Mutating a minibinder against a bacterial nuclease

Target, a bacterial nuclease: MITCTVTRVVDGDTLHVDIAGADETVRLIGVDTPETRHPLRGIEPFGREAEKYTRSQLEGRHVLLETDVQNRDEYSRLLCYVWLEDPIKINDASIRAKMFNARLLLDGYAQLLTVPPNVKYVDYFRKYQAEARENERGLWGLGPAAAVHVIACHRDGSLDNRNWP

Starting binder: MSAAQIAFIIRILEKIQRSMEKLMQEISYVDGGGNRRESDELWRQLRFLYREYNDLLKWLVKNA

This is the structural model for those sequences.
Amino acid sequence: MITCTVTRVVDGDTLHVDIAGADETVRLIGVDTPETRHPLRGIEPFGREAEKYTRSQLEGRHVLLETDVQNRDEYSRLLCYVWLEDPIKINDASIRAKMFNARLLLDGYAQLLTVPPNVKYVDYFRKYQAEARENERGLWGLGPAAAVHVIACHRDGSLDNRNWP
Amino acid sequence: MSAAQIAFIIRILEKIQRSMEKLMQEISYVDGGGNRRESDELWRQLRFLYREYNDLLKWLVKNA
């Protein structure tokens, strides 16, 4: 694994790092954050929320980078799994607790997007996305039922509910 | 489900579909060369994509 410092977060799945004085652009393996400009619900919960979350967790932080079979994409971005700390032993518990790619899926900030040949953790990631969907987290809670919950929570329901027709 | 959420899911389905198409072309090329081990690995990767596509499509149909 490669030790680095996260210098800037570009969006939910793309960041800049400093590796021993060299600037690199990192693209997170196995995930895609949404690029929605105007969610119909008045909040932009996809791209902006994922970017804000990634920035809050990673910007300025020391992290460990793990590569897979293909190290760079067609734009020369480094393709990585990002570990918040040394997993010591790689298993379900350490991936859930320590791998940022997995955190994005578990919390519903990203959709699973597998791009061959980088499939090392695909079975874990598929499970984590299923969990996020079943628990209606983030992206998976924005359907019609989630829209009703968002309206009530966003407006402090006591004020918004007082004179509804 | 919102129109924005549907559009995002459809964009992901399109990305997965393009990856599967590219992988199938690679399998066809490798099978012409007779490298069974490489072909088996590419088929394993295609199976991951197929499951990913179907899981997402099934979710979309249930929630759209």

All structures and binding changes here are computed predictions, not experimental observations.

Q: Binder M1 grazes target P144, while binder E52 rests against target L112 and T114 and hydrogen-bonds to T114, including its backbone. Would M1Y+E52K likely compromise the binder's hold?

A: Yes, likely severely, and no reliable complex is predicted. Lysine cannot accept hydrogen bonds as glutamate does, a plausible cause, though the two mutations are not separated here.

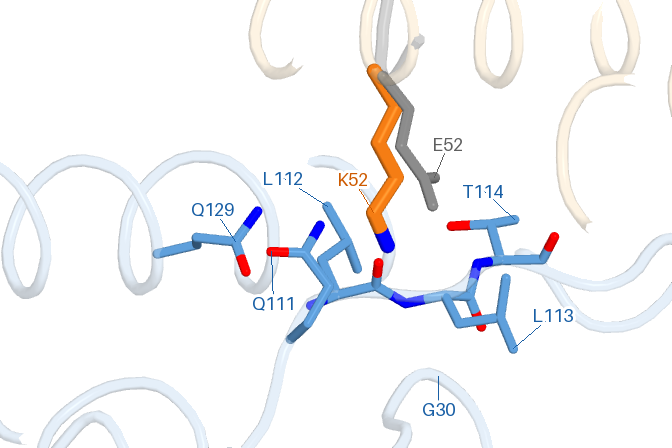
Binder E52K near target Q111, L112, L113 and T114, with the old side chain gray, the new one orange and target residues blue. In every panel, a dashed line is a polar contact in that particular model; some don't hold up in repeat predictions, and the text doesn't count them.

Q: Binder R11 forms a salt bridge with target D32, and binder D55 forms one with target R126. How would binding shift with R11L+D55S?

A: It would likely weaken greatly, with no dependable placement on the target. Both charge pairs are removed at once, so either or both may be responsible.

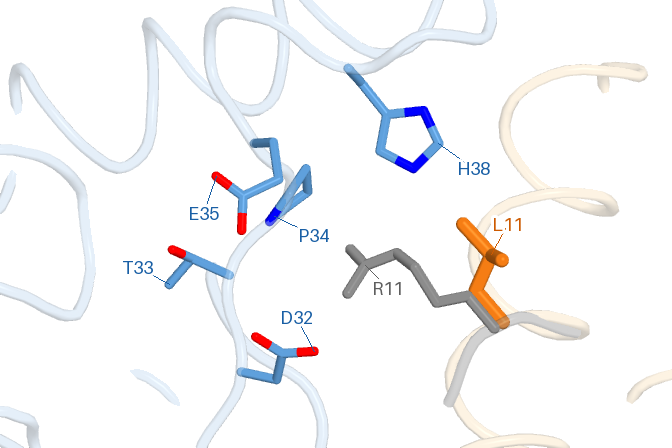
Binder R11L near target D32, P34 and E35.

Q: Binder L49 lies against target T114 and P116, and binder D55 pairs with target R126. Is L49Q+D55E something I'd regret ordering?

A: Probably; predicted binding gets much worse, and the binder's position becomes uncertain. A polar amide may suit the proline ring poorly, but the longer acid could also contribute.

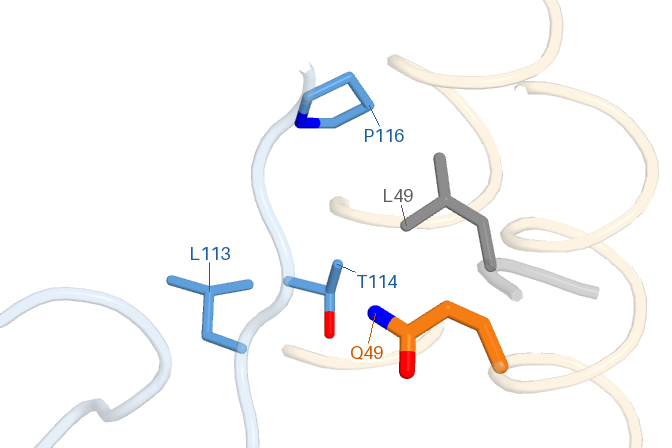
Binder L49Q near target T114 and P116.

Q: Binder A3 has no lasting target contact, unlike D55 with its bridge to target R126. Can you help me understand how A3E+D55E affects recognition?

A: Predicted recognition suffers. Binder E3 stays clear of the target, and E55 only brushes target R126 and R133, suggesting that the extra carbon misplaces the charge, although A3E is not ruled out. The milder loss also points to L49Q as part of the previous design's trouble.

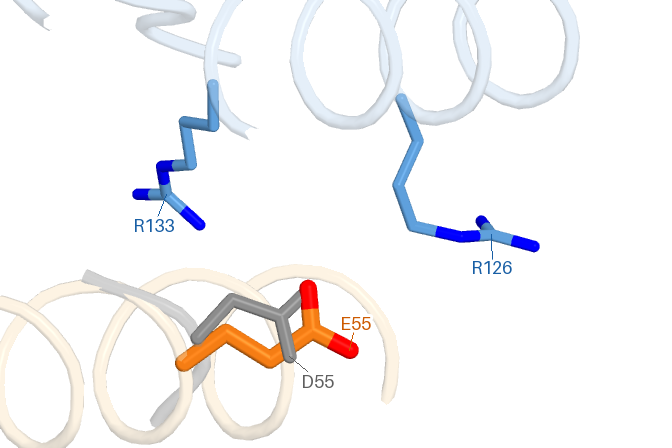
Binder D55E near target R126 and R133.

Q: Binder L49 covers target T114 and P116. Up, down or flat: how does L49A affect binding?

A: Sharply down in the prediction, which yields no trustworthy complex. This mutation stands alone, and alanine is still nonpolar, so leucine's bulk appears necessary to fill the space.

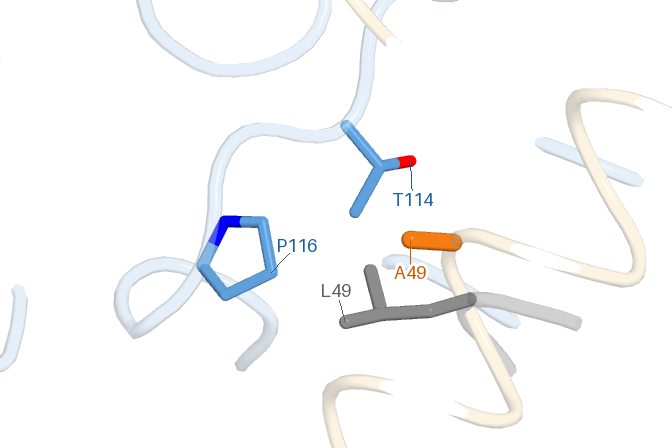
Binder L49A near target T114 and P116.

Q: Binder A3 makes no regular contact, and binder L23 leans on target P116. Does A3L+L23N render the binder less effective?

A: Yes, it is predicted to be less effective. Binder L3 gains no contact, and N23 hardly reaches target P116. Lost nonpolar cover on the proline is the likelier cause, though neither mutation is tested alone.

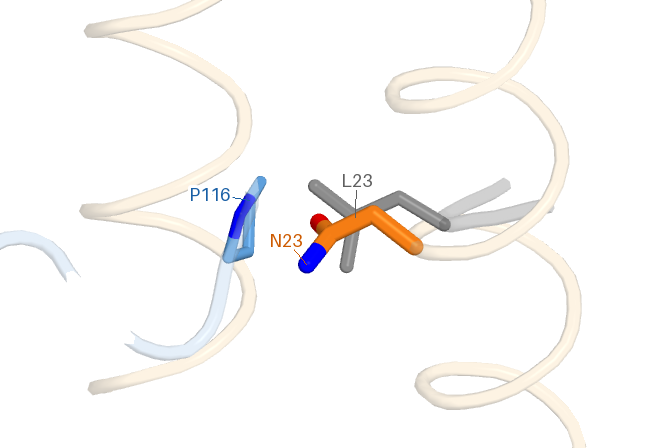
Binder L23N near target P116.

Q: Binder F48 sits against target V119 and V122. Would F48L likely loosen the binder's hold?

A: Unlikely; the hold would probably tighten, and F48L enters the baseline. Binder L48 keeps target V122 but loses V119 in this model. A smaller aliphatic group may fit the valine surface more comfortably, although the contacts alone do not explain the gain.

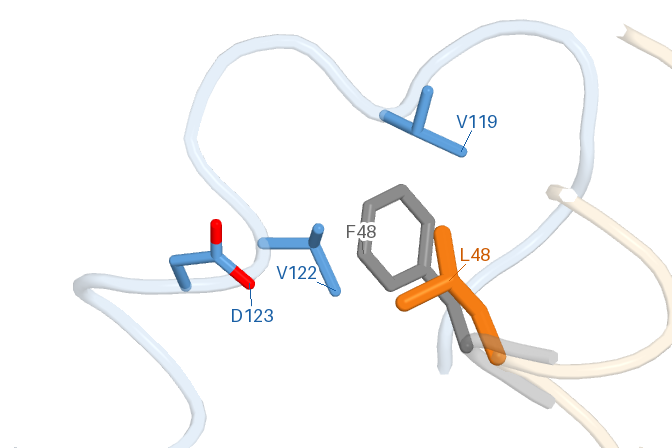
Binder F48L near target V119, V122 and D123.

Q: Binder L49 meets target T114 and P116, and binder L56 meets target Q111. How would binding shift if the baseline took on L49K+L56K?

A: It would likely weaken drastically, leaving no credible bound arrangement. Burying lysines without acidic partners is probably costly. Position 49 is already sensitive, so L56K's share is unknown.

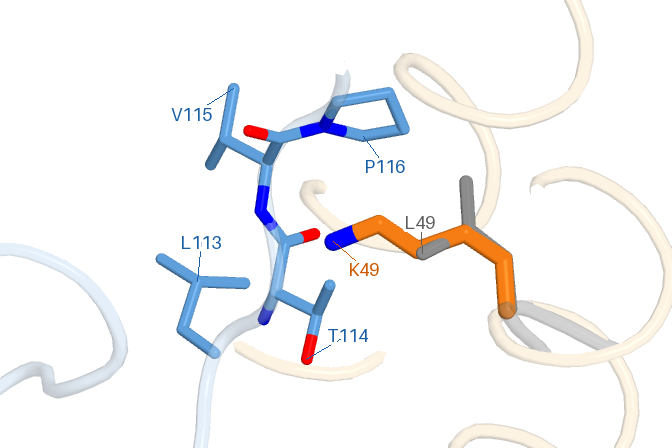
Binder L49K near target T114, V115 and P116.

Q: Binder E52 touches target L112 and hydrogen-bonds to target T114, while binder W59 lies against target R133 and W140. Would I regret ordering E52D+W59Q?

A: Probably; computed binding is far worse, and the model cannot place the binder with confidence. Aspartate may fall short of target T114, and glutamine gives up an aromatic face. Either could explain the loss.

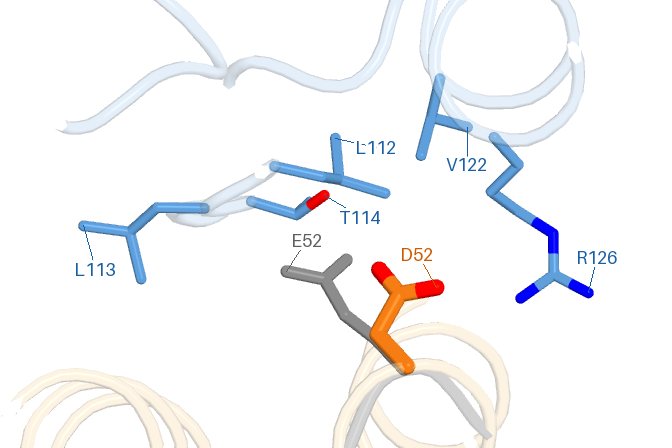
Binder E52D near target L112, L113 and T114.

Q: In the current baseline, binder D55 only skims target R126 and R133. What does D55Q do to recognition?

A: Recognition is predicted to suffer badly. Binder Q55 holds no stable contact, and binder I9 loses touch with target W140. Even a loosely placed acid may matter between two arginines. Alongside the D55E and D55S designs, this suggests that both charge and length count.

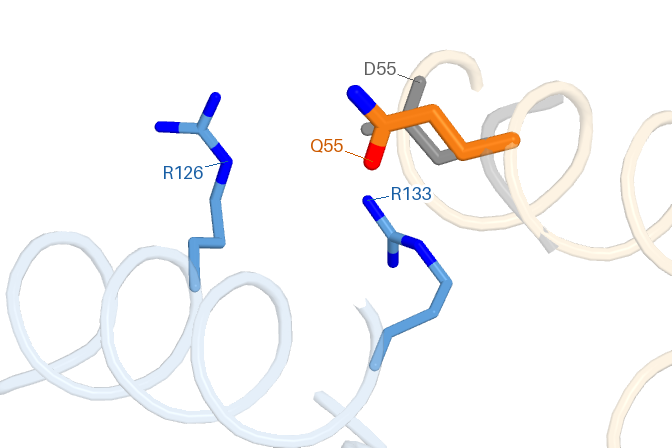
Binder D55Q near target R126 and R133.

Q: Binder W59 rests on target R133 and W140. Up, down or flat for W59Y?

A: Up, by prediction, so W59Y joins F48L in the baseline. Binder Y59 keeps both partners. Elsewhere, binder R51 gains a salt bridge to target D123, while binder I9 loses target W140. Tyrosine retains the aromatic face that glutamine lacks, and its smaller ring may let the helix settle better.

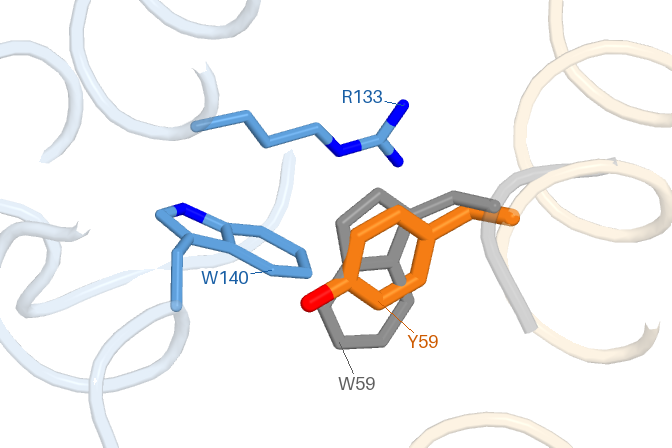
Binder W59Y near target R133 and W140.

Q: Binder S19 makes only glancing contact with target T114, V115 and P116. Does S19R make the binder less effective?

A: Yes, much less effective in the prediction. Binder R19 presses against target V115, and the bridge from binder R51 to target D123 disappears. A long, charged side chain probably crowds this uncharged loop.

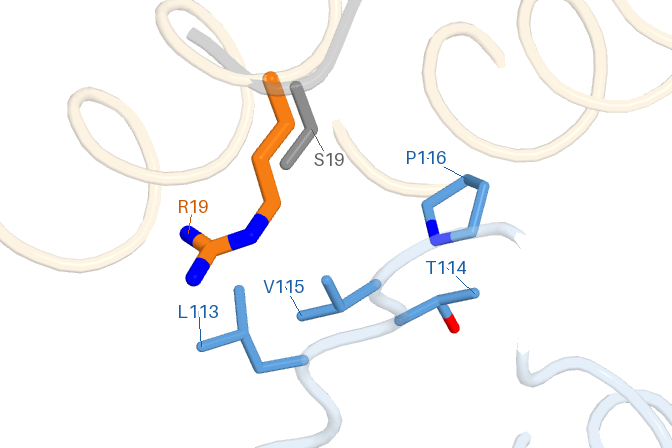
Binder S19R near target T114, V115 and P116.

Q: Binder F8 contacts target T33, P34, E44, Q111 and L139, and binder I12 contacts target D32 and Q111. Would F8Y+I12V likely compromise the hold?

A: Unlikely; the hold would probably tighten, and both mutations are carried into the baseline. Binder Y8 keeps all its neighbours except target L139 and adds hydrogen bonds to target D32, including its backbone. Binder V12 retains only target Q111.

Binder R11 now reaches target E44 and binder E52 reaches target L113, though binder R51 loses its bridge and binder K15 approaches the like-charged target R27. The new hydroxyl may drive the gain, with valine making room, but neither mutation is isolated.

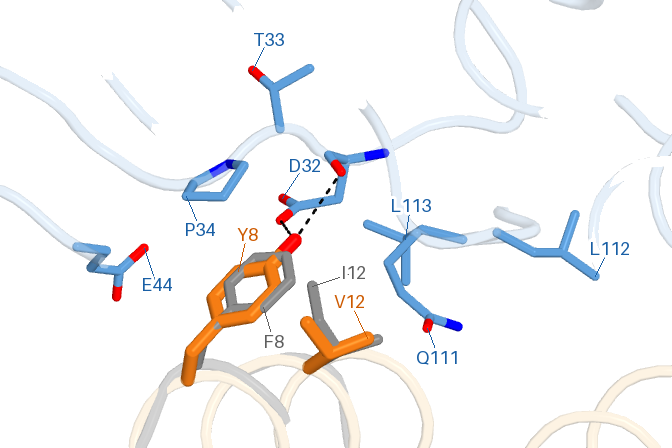
Binder F8Y+I12V near target D32, T33, P34, E44 and Q111.

Q: Binder L56 sits against target Q111. How would binding shift with L56I?

A: It would probably not shift appreciably, so the baseline keeps leucine. Binder I56 only grazes target Q111 and R133, and binder E52 loses target L113. However, binder V12 reaches target D32, binder R51 regains target D123, and binder K15 leaves target R27. These small changes may cancel out.

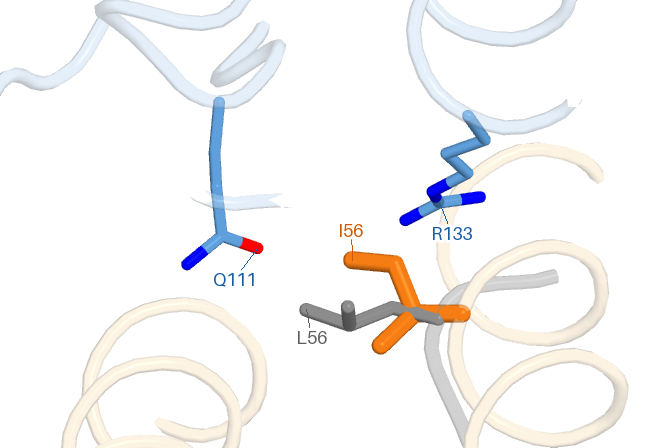
Binder L56I near target Q111 and R133.

Q: Binder E52 lies along target L112, L113 and T114, hydrogen-bonding to the last. Is E52K by itself something I'd regret ordering?

A: Probably; predicted binding collapses, and no reliable complex emerges. The mutation could therefore account for the M1Y+E52K result on its own. Together with the E52D design, it suggests that target T114 needs an acceptor with glutamate's reach.

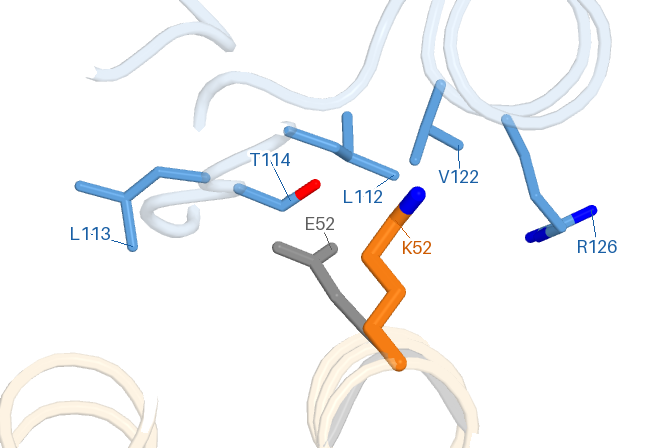
Binder E52K near target L112, L113 and T114.

Q: Binder L49 spans target T114 and P116. How does L49Y affect recognition?

A: Predicted recognition suffers greatly. Binder Y49 keeps target P116 but loses T114. Binder K15 and E52 lose target L113, and binder L48 trades target V122 for P116. New contacts, from binder Q5 to target L139's backbone and from binder I16 to target L113, do not compensate. The ring seems too large, so this site probably needs a nonpolar group of about leucine's size.

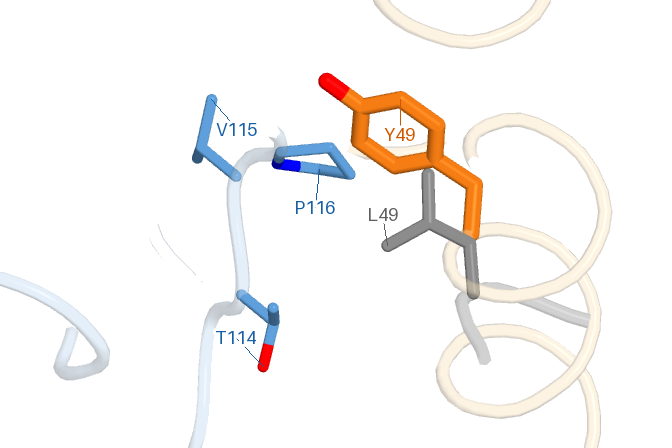
Binder L49Y near target T114, V115 and P116.

The best design overall carries F8Y+I12V+F48L+W59Y. It has a confidently modelled interface and is predicted to bind far better than the starting binder.

Final binder: MSAAQIAYIIRVLEKIQRSMEKLMQEISYVDGGGNRRESDELWRQLRLLYREYNDLLKYLVKNA

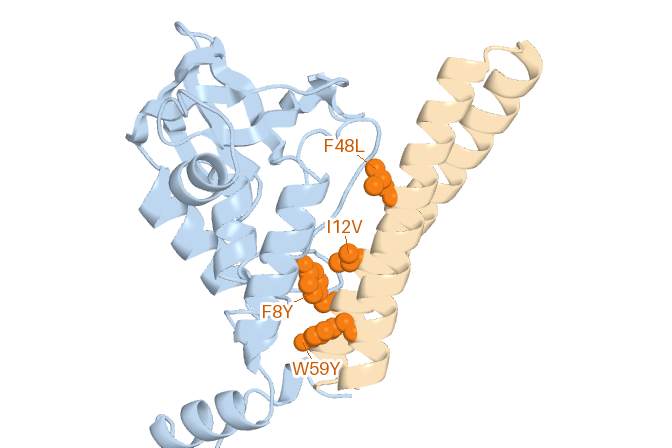
The final complex, with the target pale blue, the binder pale orange and the mutated side chains as orange spheres.

The predictions favor a binder that closely fits the target loop from Q111 to P116. Binder E52 supplies the hydrogen bonds to target T114, and binder L49, probably helped by L23, covers target P116. Binder position 56 accepts leucine or isoleucine beside target Q111.

Around that core, they favor leucine at binder 48 against the target's valines, tyrosine at 59 against target R133 and W140, and tyrosine at 8 beside target D32, together with valine at 12. Charges are best kept complementary, with binder D55 near target R126 and R133, and binder R11 and K15 facing target D32, though the last two are not tested individually.

The mutations to avoid are those that shrink, enlarge or add polarity to binder L49, reverse the charge of E52, neutralise D55, or put arginine at 19. Shortening E52 and lengthening D55 also look unfavorable, on the weaker evidence of paired mutations.